Scientist: What surface does this minibinder cover on its target, beta-lactamase hcpC from Moraxellaceae?

The target is: MYYNGEGVRQDYTKAVEWYTKAANQGDAGAQYNLGIMYDQGQGVHQDYIKAHEWYTKAANQGYAEAQNNLGVLYAEGKGVRQDYAKAAEWYTKAANQGYAGAQYNLGLMYAEGKGVRQDYKKAVEWYTKAANQDYADAQNNLGLMYVEGEGVRQDYAKAREWYLKAAAQNFAQAQFNLGTLYYNGQGVRQDYHAAKEWLGKACDNGYQGGCDEYRKLNQRGY

The starting binder is: MNDYSLDPAKERFEKLSKRAEQVSEELEKSKDKATREDLSFRIQILINSAEFYFEQIISKLKEMLQ

Predicted structure:
């Protein structure tokens, strides 16, 4: 169960107590949640070594979210020595269970050649699986792959389709990129009014580049 | 034991910046209008992506000052 706290400090301390009891009894979800609490320092002092220990127990029980977060610890060298190959192995286990975050992370590993041999076609395959589950980061990165023709034939119309899906979820970078597509008329007819609308949304979602480009178009009378 | 944590945002920023430079070199050599428009657009998308990771780097550095 996700922890949500009034009196944040007290609520987290009680959550740690409850998760510790259940985790010691082998509950994989509780082991995962306790791992998060050590990872983030919620109700306990932050401790990546303990996060790794609890994530490992949940991951060995097949808990996909723990497998993914264990992969992140290995990729970043937190509480363990950095090991991209182990990161890719744990991401693969979670990704094969359909966990979109791990599918996205595995796509990144293939795109960058970290822990695996670089392979843009495999990156597209894993990104597409995550993107079909509405994982906005994967939809945005897939849009970029269609812009660049990496792992797929260059196709600005398909890039727009994927950027639109991420932008509809308020992913600010995708909103900005979609605005850029309309501004330049790439894969769509040029449309400064549509560009301004998407740039404004990127601004509203915290991307300053969106604010700047919105103001420039507004000053031009669009 | 060396416990290095590489910053993924920094590495992505560097890769995207290098790619943008490569495409910019192609733009400087190109004379075809359609090709130049294509290259200019790709540079802009690559810069947008690099700026996203640069902002993550700055945000992390600001958190370390807290």
């Amino acid at each position: 169960m996700y922890y949500n706290g009034e009196g944040v400090r007290q609520d987290y301390t009680k959550a740690v107590e409850w998760y510790t009891k259940a985790a010691n009894q082998g509950d994989a979800g509780a082991q995962y949640n306790l791992g998060i609490m050590y990872d983030q320092g919620q109700g306990v002092h932050q401790d990546y070594i303990k996060a790794h220990e609890w994530y490992t127990k949940a991951a060995n029980q097949g808990y996909a979210e723990a497998q993914n977060n264990l992969g992140v610890l290995y990729a970043e060298g937190k509480g363990v020595r950095q090991d991209y190959a182990k990161a890719a192995e744990w991401y693969t286990k979670a990704a094969n269970q359909g966990y979109a975050g791990a599918q996205y992370n595995l796509g990144l590993m293939y795109a960058e050649g970290k822990g695996v041999r670089q392979d843009y076609k495999k990156a597209v395959e894993w990104y597409t699986k995550a993107a079909n589950q509405d994982y906005a980061d994967a939809q945005n990165n897939l849009g970029l792959m269609y812009v660049e023709g990496e792992g797929v034939r260059q196709d600005y119309a398909k890039a727009r389709e994927w950027y639109l899906k991420a932008a509809a979820q308020n992913f600010a970078q995708a909103q900005f990129n979609l605005g850029t597509l309309y501004y330049n008329g790439q894969g769509v007819r040029q449309d400064y009014h549509a560009a301004k609308e998407w740039l404004g949304k990127a601004c509203d979602n915290g991307y300053q580049g969106g604010c700047d480009e919105y103001r420039k178009l507004n000053q031009r009378g669009y | 034991m060396n416990d290095y944590s590489l910053d993924p945002a920094k590495e992505r920023f560097e890769k995207l910046s290098k790619r943008a430079e490569q495409v910019s070199e192609e733009l400087e050599k190109s004379k075809d209008k359609a090709t130049r428009e294509d290259l200019s657009f790709r540079i802009q998308i690559l810069i947008n992506s690099a700026e996203f990771y640069f902002e993550q780097i700055i945000s992390k550095l600001k958190e370390m000052l807290q």

Colleague: It lays two helices across a run of target helices and loops, where glutamates mix with aromatic, aliphatic and polar side chains. Every structure and outcome here is a prediction, with no measurement behind it.

Scientist: Were the binder to carry K15Y, how would it fare?

Colleague: Likely better, so this becomes the running best. In the binder's first helix, lysine hydrogen-bonds to the backbone of target E112. Tyrosine instead rests against E112 and hydrogen-bonds to target Y120 and the A111 backbone. A ring with a polar tip seems to suit this spot.

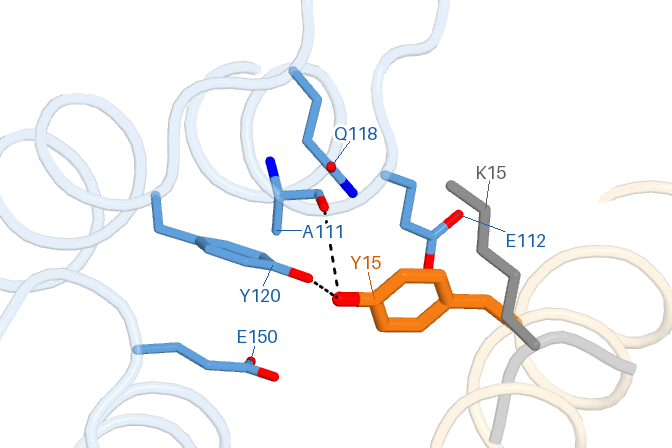
K15Y near target A111, E112 and Y120, with the old side chain gray, the new one orange and target residues blue. Only one of the repeated predictions is pictured each time, with dashes for its possible hydrogen bonds; the text counts only contacts that most of the models share.

Scientist: If we introduce F41S, should we expect improvement?

Colleague: No, expect a steep decline. In the second helix, F41 nestles among target Y156, T180, L181, N184 and Q186. Serine only grazes part of that patch and is probably too small to fill it.

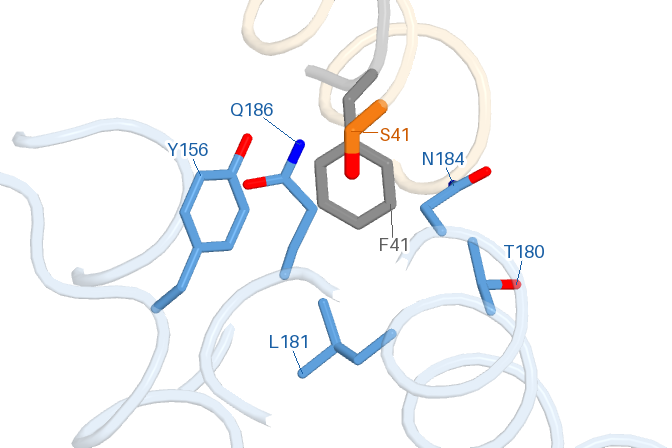
F41S beside target Y156, T180 and L181.

Scientist: Would D38N with I45M be expected to raise or lower binding?

Colleague: They are predicted to raise it, and both second-helix swaps carry forward. N38 keeps the hydrogen bonds to target Q154 and Y156 while shedding a negative charge. The longer, flexible M45 retains packing against target V147, N177 and T180 and also reaches Y163. Binder R42 gains contacts, while N48 and S49 lose hydrogen bonds. Either swap could account for the gain.

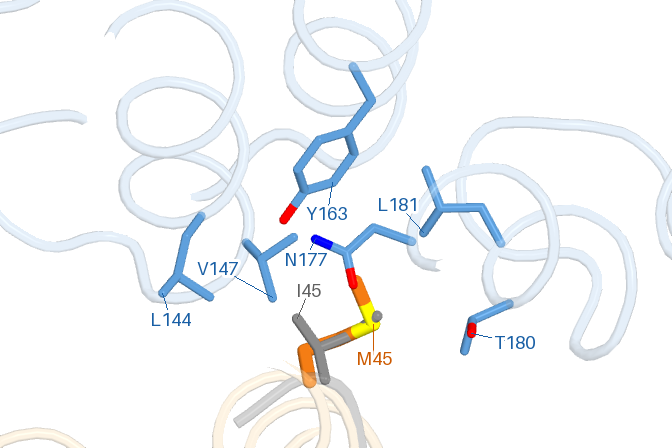
I45M among target V147, Y163, N177 and T180.

Scientist: What is the expected affinity change for R42Y with E55Y?

Colleague: A large decrease, with no reliable bound arrangement predicted. Binder R42 forms salt bridges with target E148 and E150, which neutral tyrosine cannot replace. That is a plausible cause, though the variant also alters E55, farther along the second helix against target Y207 and Q208.

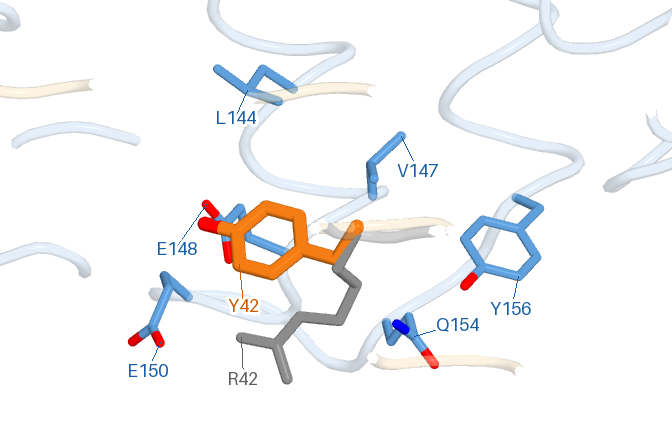
R42Y overlaid on the earlier pose, near target E148 and E150.

Scientist: Is the combination of Y15K, F41E and E51Y expected to be affinity-enhancing or affinity-reducing?

Colleague: It is expected to be strongly reducing, and the binder's placement becomes uncertain. It gives up the Y15 ring and puts a charge where F41 meets a partly hydrophobic patch. Binder E51 only brushes target Y207, so the other swaps look more responsible.

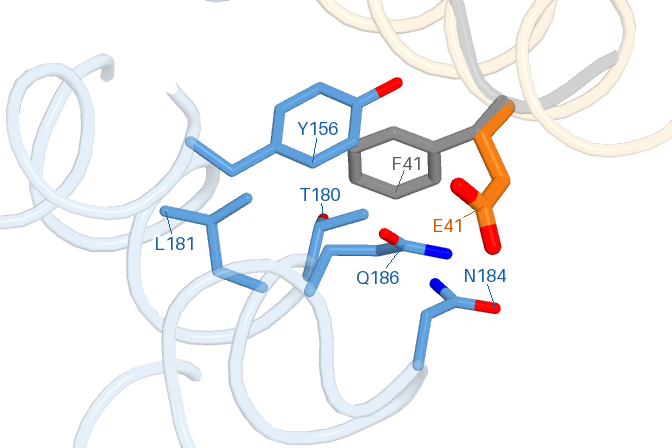
F41E overlaid on the earlier pose, near target Y156 and L181.

Scientist: What is Y15K with F41R predicted to do to binding?

Colleague: It is predicted to impair it severely, again without a dependable pose. Both rings are lost, and arginine may be a poor substitute against target Y156 and L181 because burying charge is costly. Its effect can't be separated from that of Y15K.

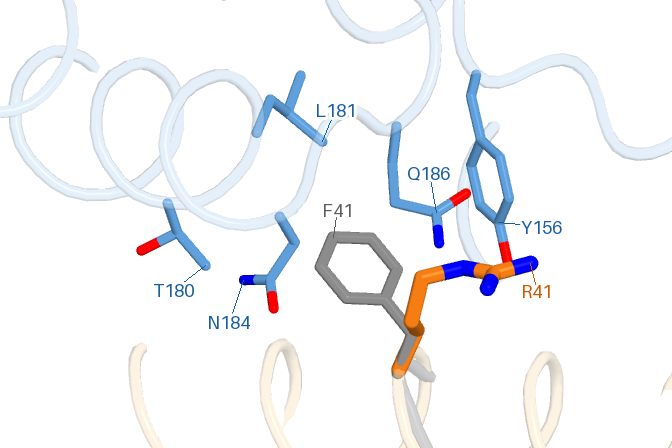
F41R overlaid on the earlier pose, near target Y156, L181 and N184.

Scientist: How would a variant carrying R19Q, S49A and E51Y fare?

Colleague: Likely far worse than the running best, with no clear way to dock. R19, in the first helix, pairs with target E148 and E150, and glutamine lacks the charge for that. Binder S49 and E51 make only glancing contact, so I suspect the lost salt bridges.

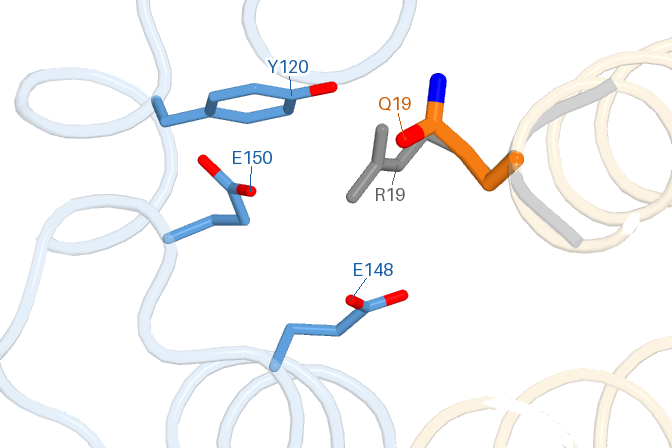
R19Q overlaid on the earlier pose, near target E148 and E150.

Scientist: Should we expect improvement from M1I with F52E?

Colleague: No, expect a large decline and no trustworthy pose. Binder M1, in the opening loop, has no lasting target contact, whereas F52 in the second helix lies against target Q173 and Y207. Trading that ring for a carboxylate is the likelier problem.

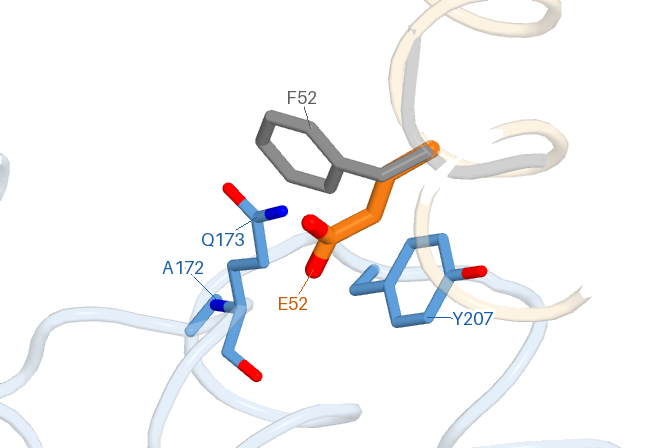
F52E overlaid on the earlier pose, near target Q173 and Y207.

Scientist: Would Y15N, N48S and E55Y together be expected to raise or lower binding?

Colleague: They are predicted to lower it sharply. N15 still touches target E112 but loses A111 and Y120. In the second helix, S48 stays against target F176, losing the hydrogen bond to T180 while its backbone bonds to Y207. Y55 keeps target Y207 but loses Q208. Binder R19 and R42 also lose salt bridges, so the damage may be cumulative.

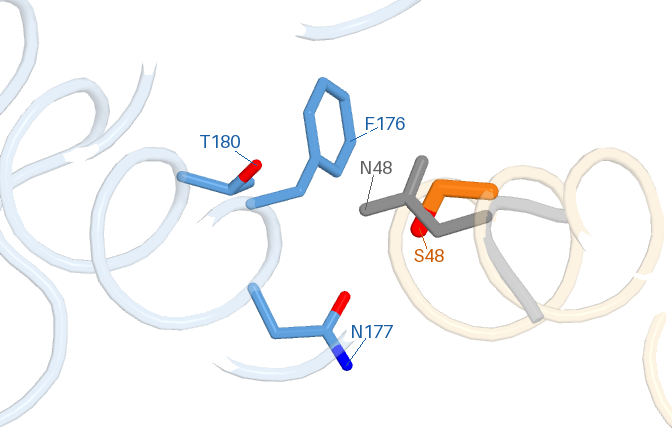
N48S beside target F176, N177 and T180.

Scientist: What affinity change is expected for E55D alone?

Colleague: None to speak of, so E55 stays. The shorter aspartate keeps the charge and still meets target Y207, suggesting that the lost contact with Q208 matters little.

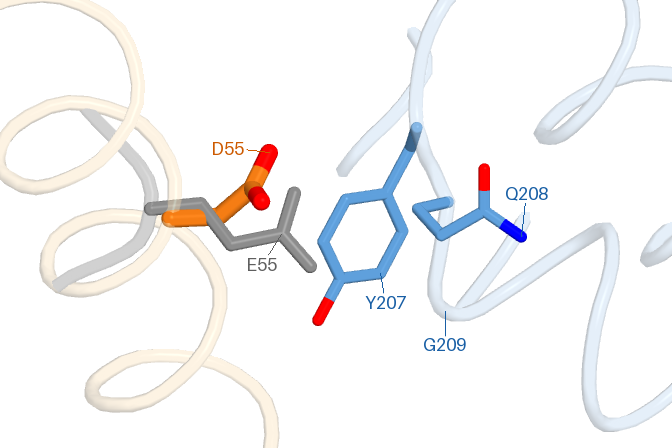
E55D beside target Y207, Q208 and G209.

Scientist: Is M1N with L46Y expected to be enhancing or reducing?

Colleague: It is expected to reduce affinity greatly, leaving no convincing bound pose. Binder M1 has no stable partner, but L46 in the second helix sits against target E148. A bulkier tyrosine might crowd the salt bridges there, though the contacts don't establish that.

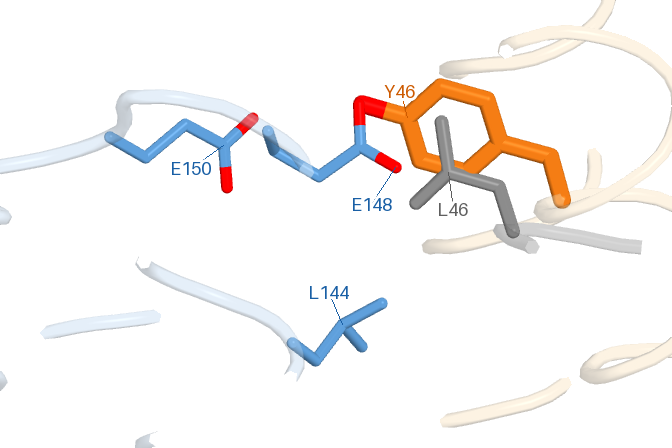
L46Y overlaid near target L144, E148 and E150.

Scientist: Explain what E11S, N38D and E51S are expected to do to binding.

Colleague: They are predicted to leave it about unchanged, and none is kept. In the first helix, E11 touches target Y84 and K114 but sits near the like-charged E112. Serine gives up Y84 and hydrogen-bonds to E112 and K114, perhaps an even trade. D38 retains the bonds to target Q154 and Y156, and S51 still only skims Y207. Binder R42 loses some contacts.

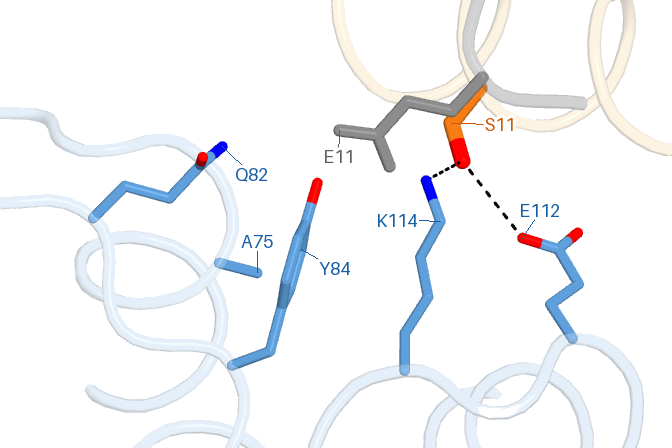
E11S among target Y84, E112 and K114.

Scientist: Were the binder to carry D7H, S49N and Y53W, how would it fare?

Colleague: Likely better, and this becomes the running best. In the first helix, D7 has no steady partner, while H7 leans on target E76 and hydrogen-bonds to Q82. In the second, S49 hardly reaches the target, while asparagine's longer amide bonds to target N140, Q173 and N177 and rests against L144. W53, like the tyrosine it replaces, makes only faint contact. This points toward H7 and N49, though neither is tested alone.

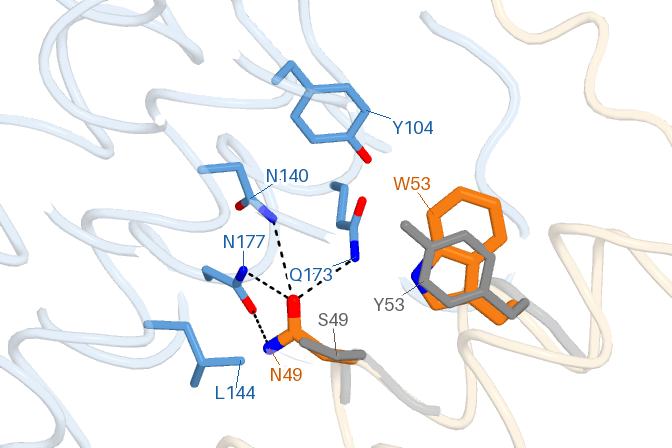
S49N and Y53W near target N140, L144, Q173 and N177.

Scientist: If we introduce Y4R, N48H and E55D, should we expect the binder to improve?

Colleague: No, expect a large decline, along with a shifted pose. In the opening loop, Y4 hydrogen-bonds to target D137. Arginine instead pairs with target D39 and E76, close to the like-charged K78, and binder H7 loses its earlier partners. H48 loses the bond to target T180, and D55 scarcely reaches Y207. Since E55D alone is neutral in the earlier design, the other swaps are likelier causes. New salt bridges need not help when the rest of the interface moves.

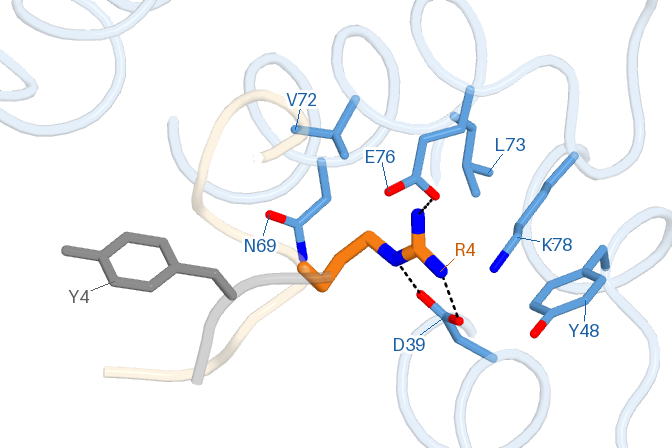
Y4R near target D39, E76 and K78, with the old binder laid onto the new pose.

Scientist: Would N2D, Y15N and F52I be expected to raise or lower binding?

Colleague: The prediction is a large drop. N15 again loses target A111 and Y120. I52 still meets target Q173 and Y207, but without the backbone hydrogen bond, and D2 in the loop loses a slight touch on target F171. Binder Y4 and H7 also lose contacts. Y15N is a recurring suspect, but never appears alone.

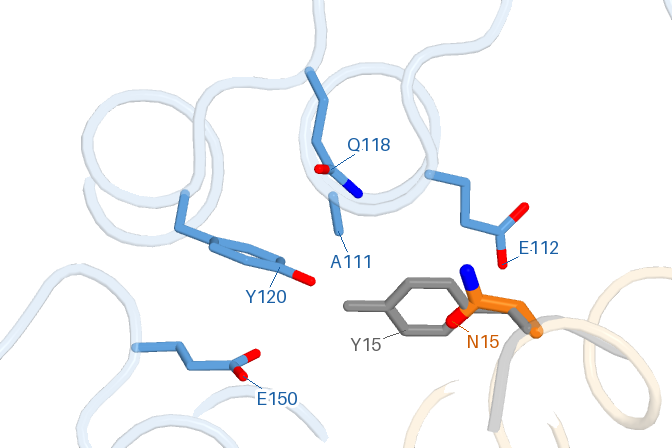
Y15N near target A111, E112 and Y120.

Scientist: Which design comes out best overall?

Colleague: The one carrying D7H, K15Y, D38N, I45M, S49N and Y53W. It is predicted to bind far better than the start, with a confidently modelled interface.

Its sequence is: MNDYSLHPAKERFEYLSKRAEQVSEELEKSKDKATRENLSFRIQMLINNAEFWFEQIISKLKEMLQ

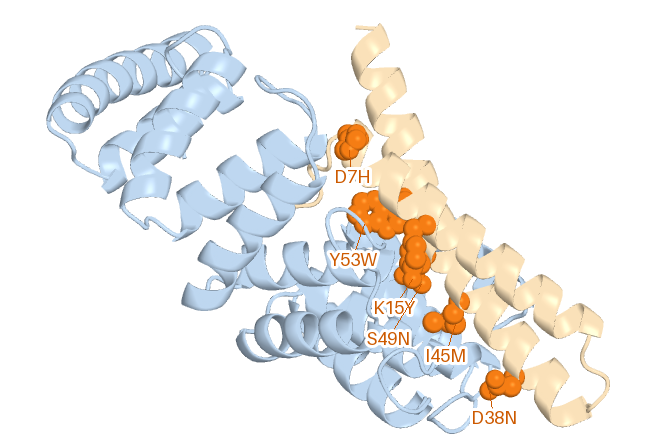
The final complex, with the target pale blue, the binder pale orange and the changed side chains as orange spheres.

Scientist: So what does this target want from a binder?

Colleague: The predictions favor tyrosine at binder position 15, for packing plus hydrogen bonds, and phenylalanine at 41, to cover the patch around target Y156 and L181. Single swaps support both. Combined swaps suggest arginines at 19 and 42 facing target E148 and E150, methionine at 45, leucine at 46, an aromatic ring at 52, and hydrogen bonding from binder Y4, H7, N48 and N49. Binder positions 11, 38, 51 and 55 appear to tolerate some small polar replacements.

The predictions argue against a small or charged residue at 41, removing the ring at 15, or neutralizing those arginines. More tentatively, they disfavor extra bulk at 46, an acid at 52 and arginine at 4.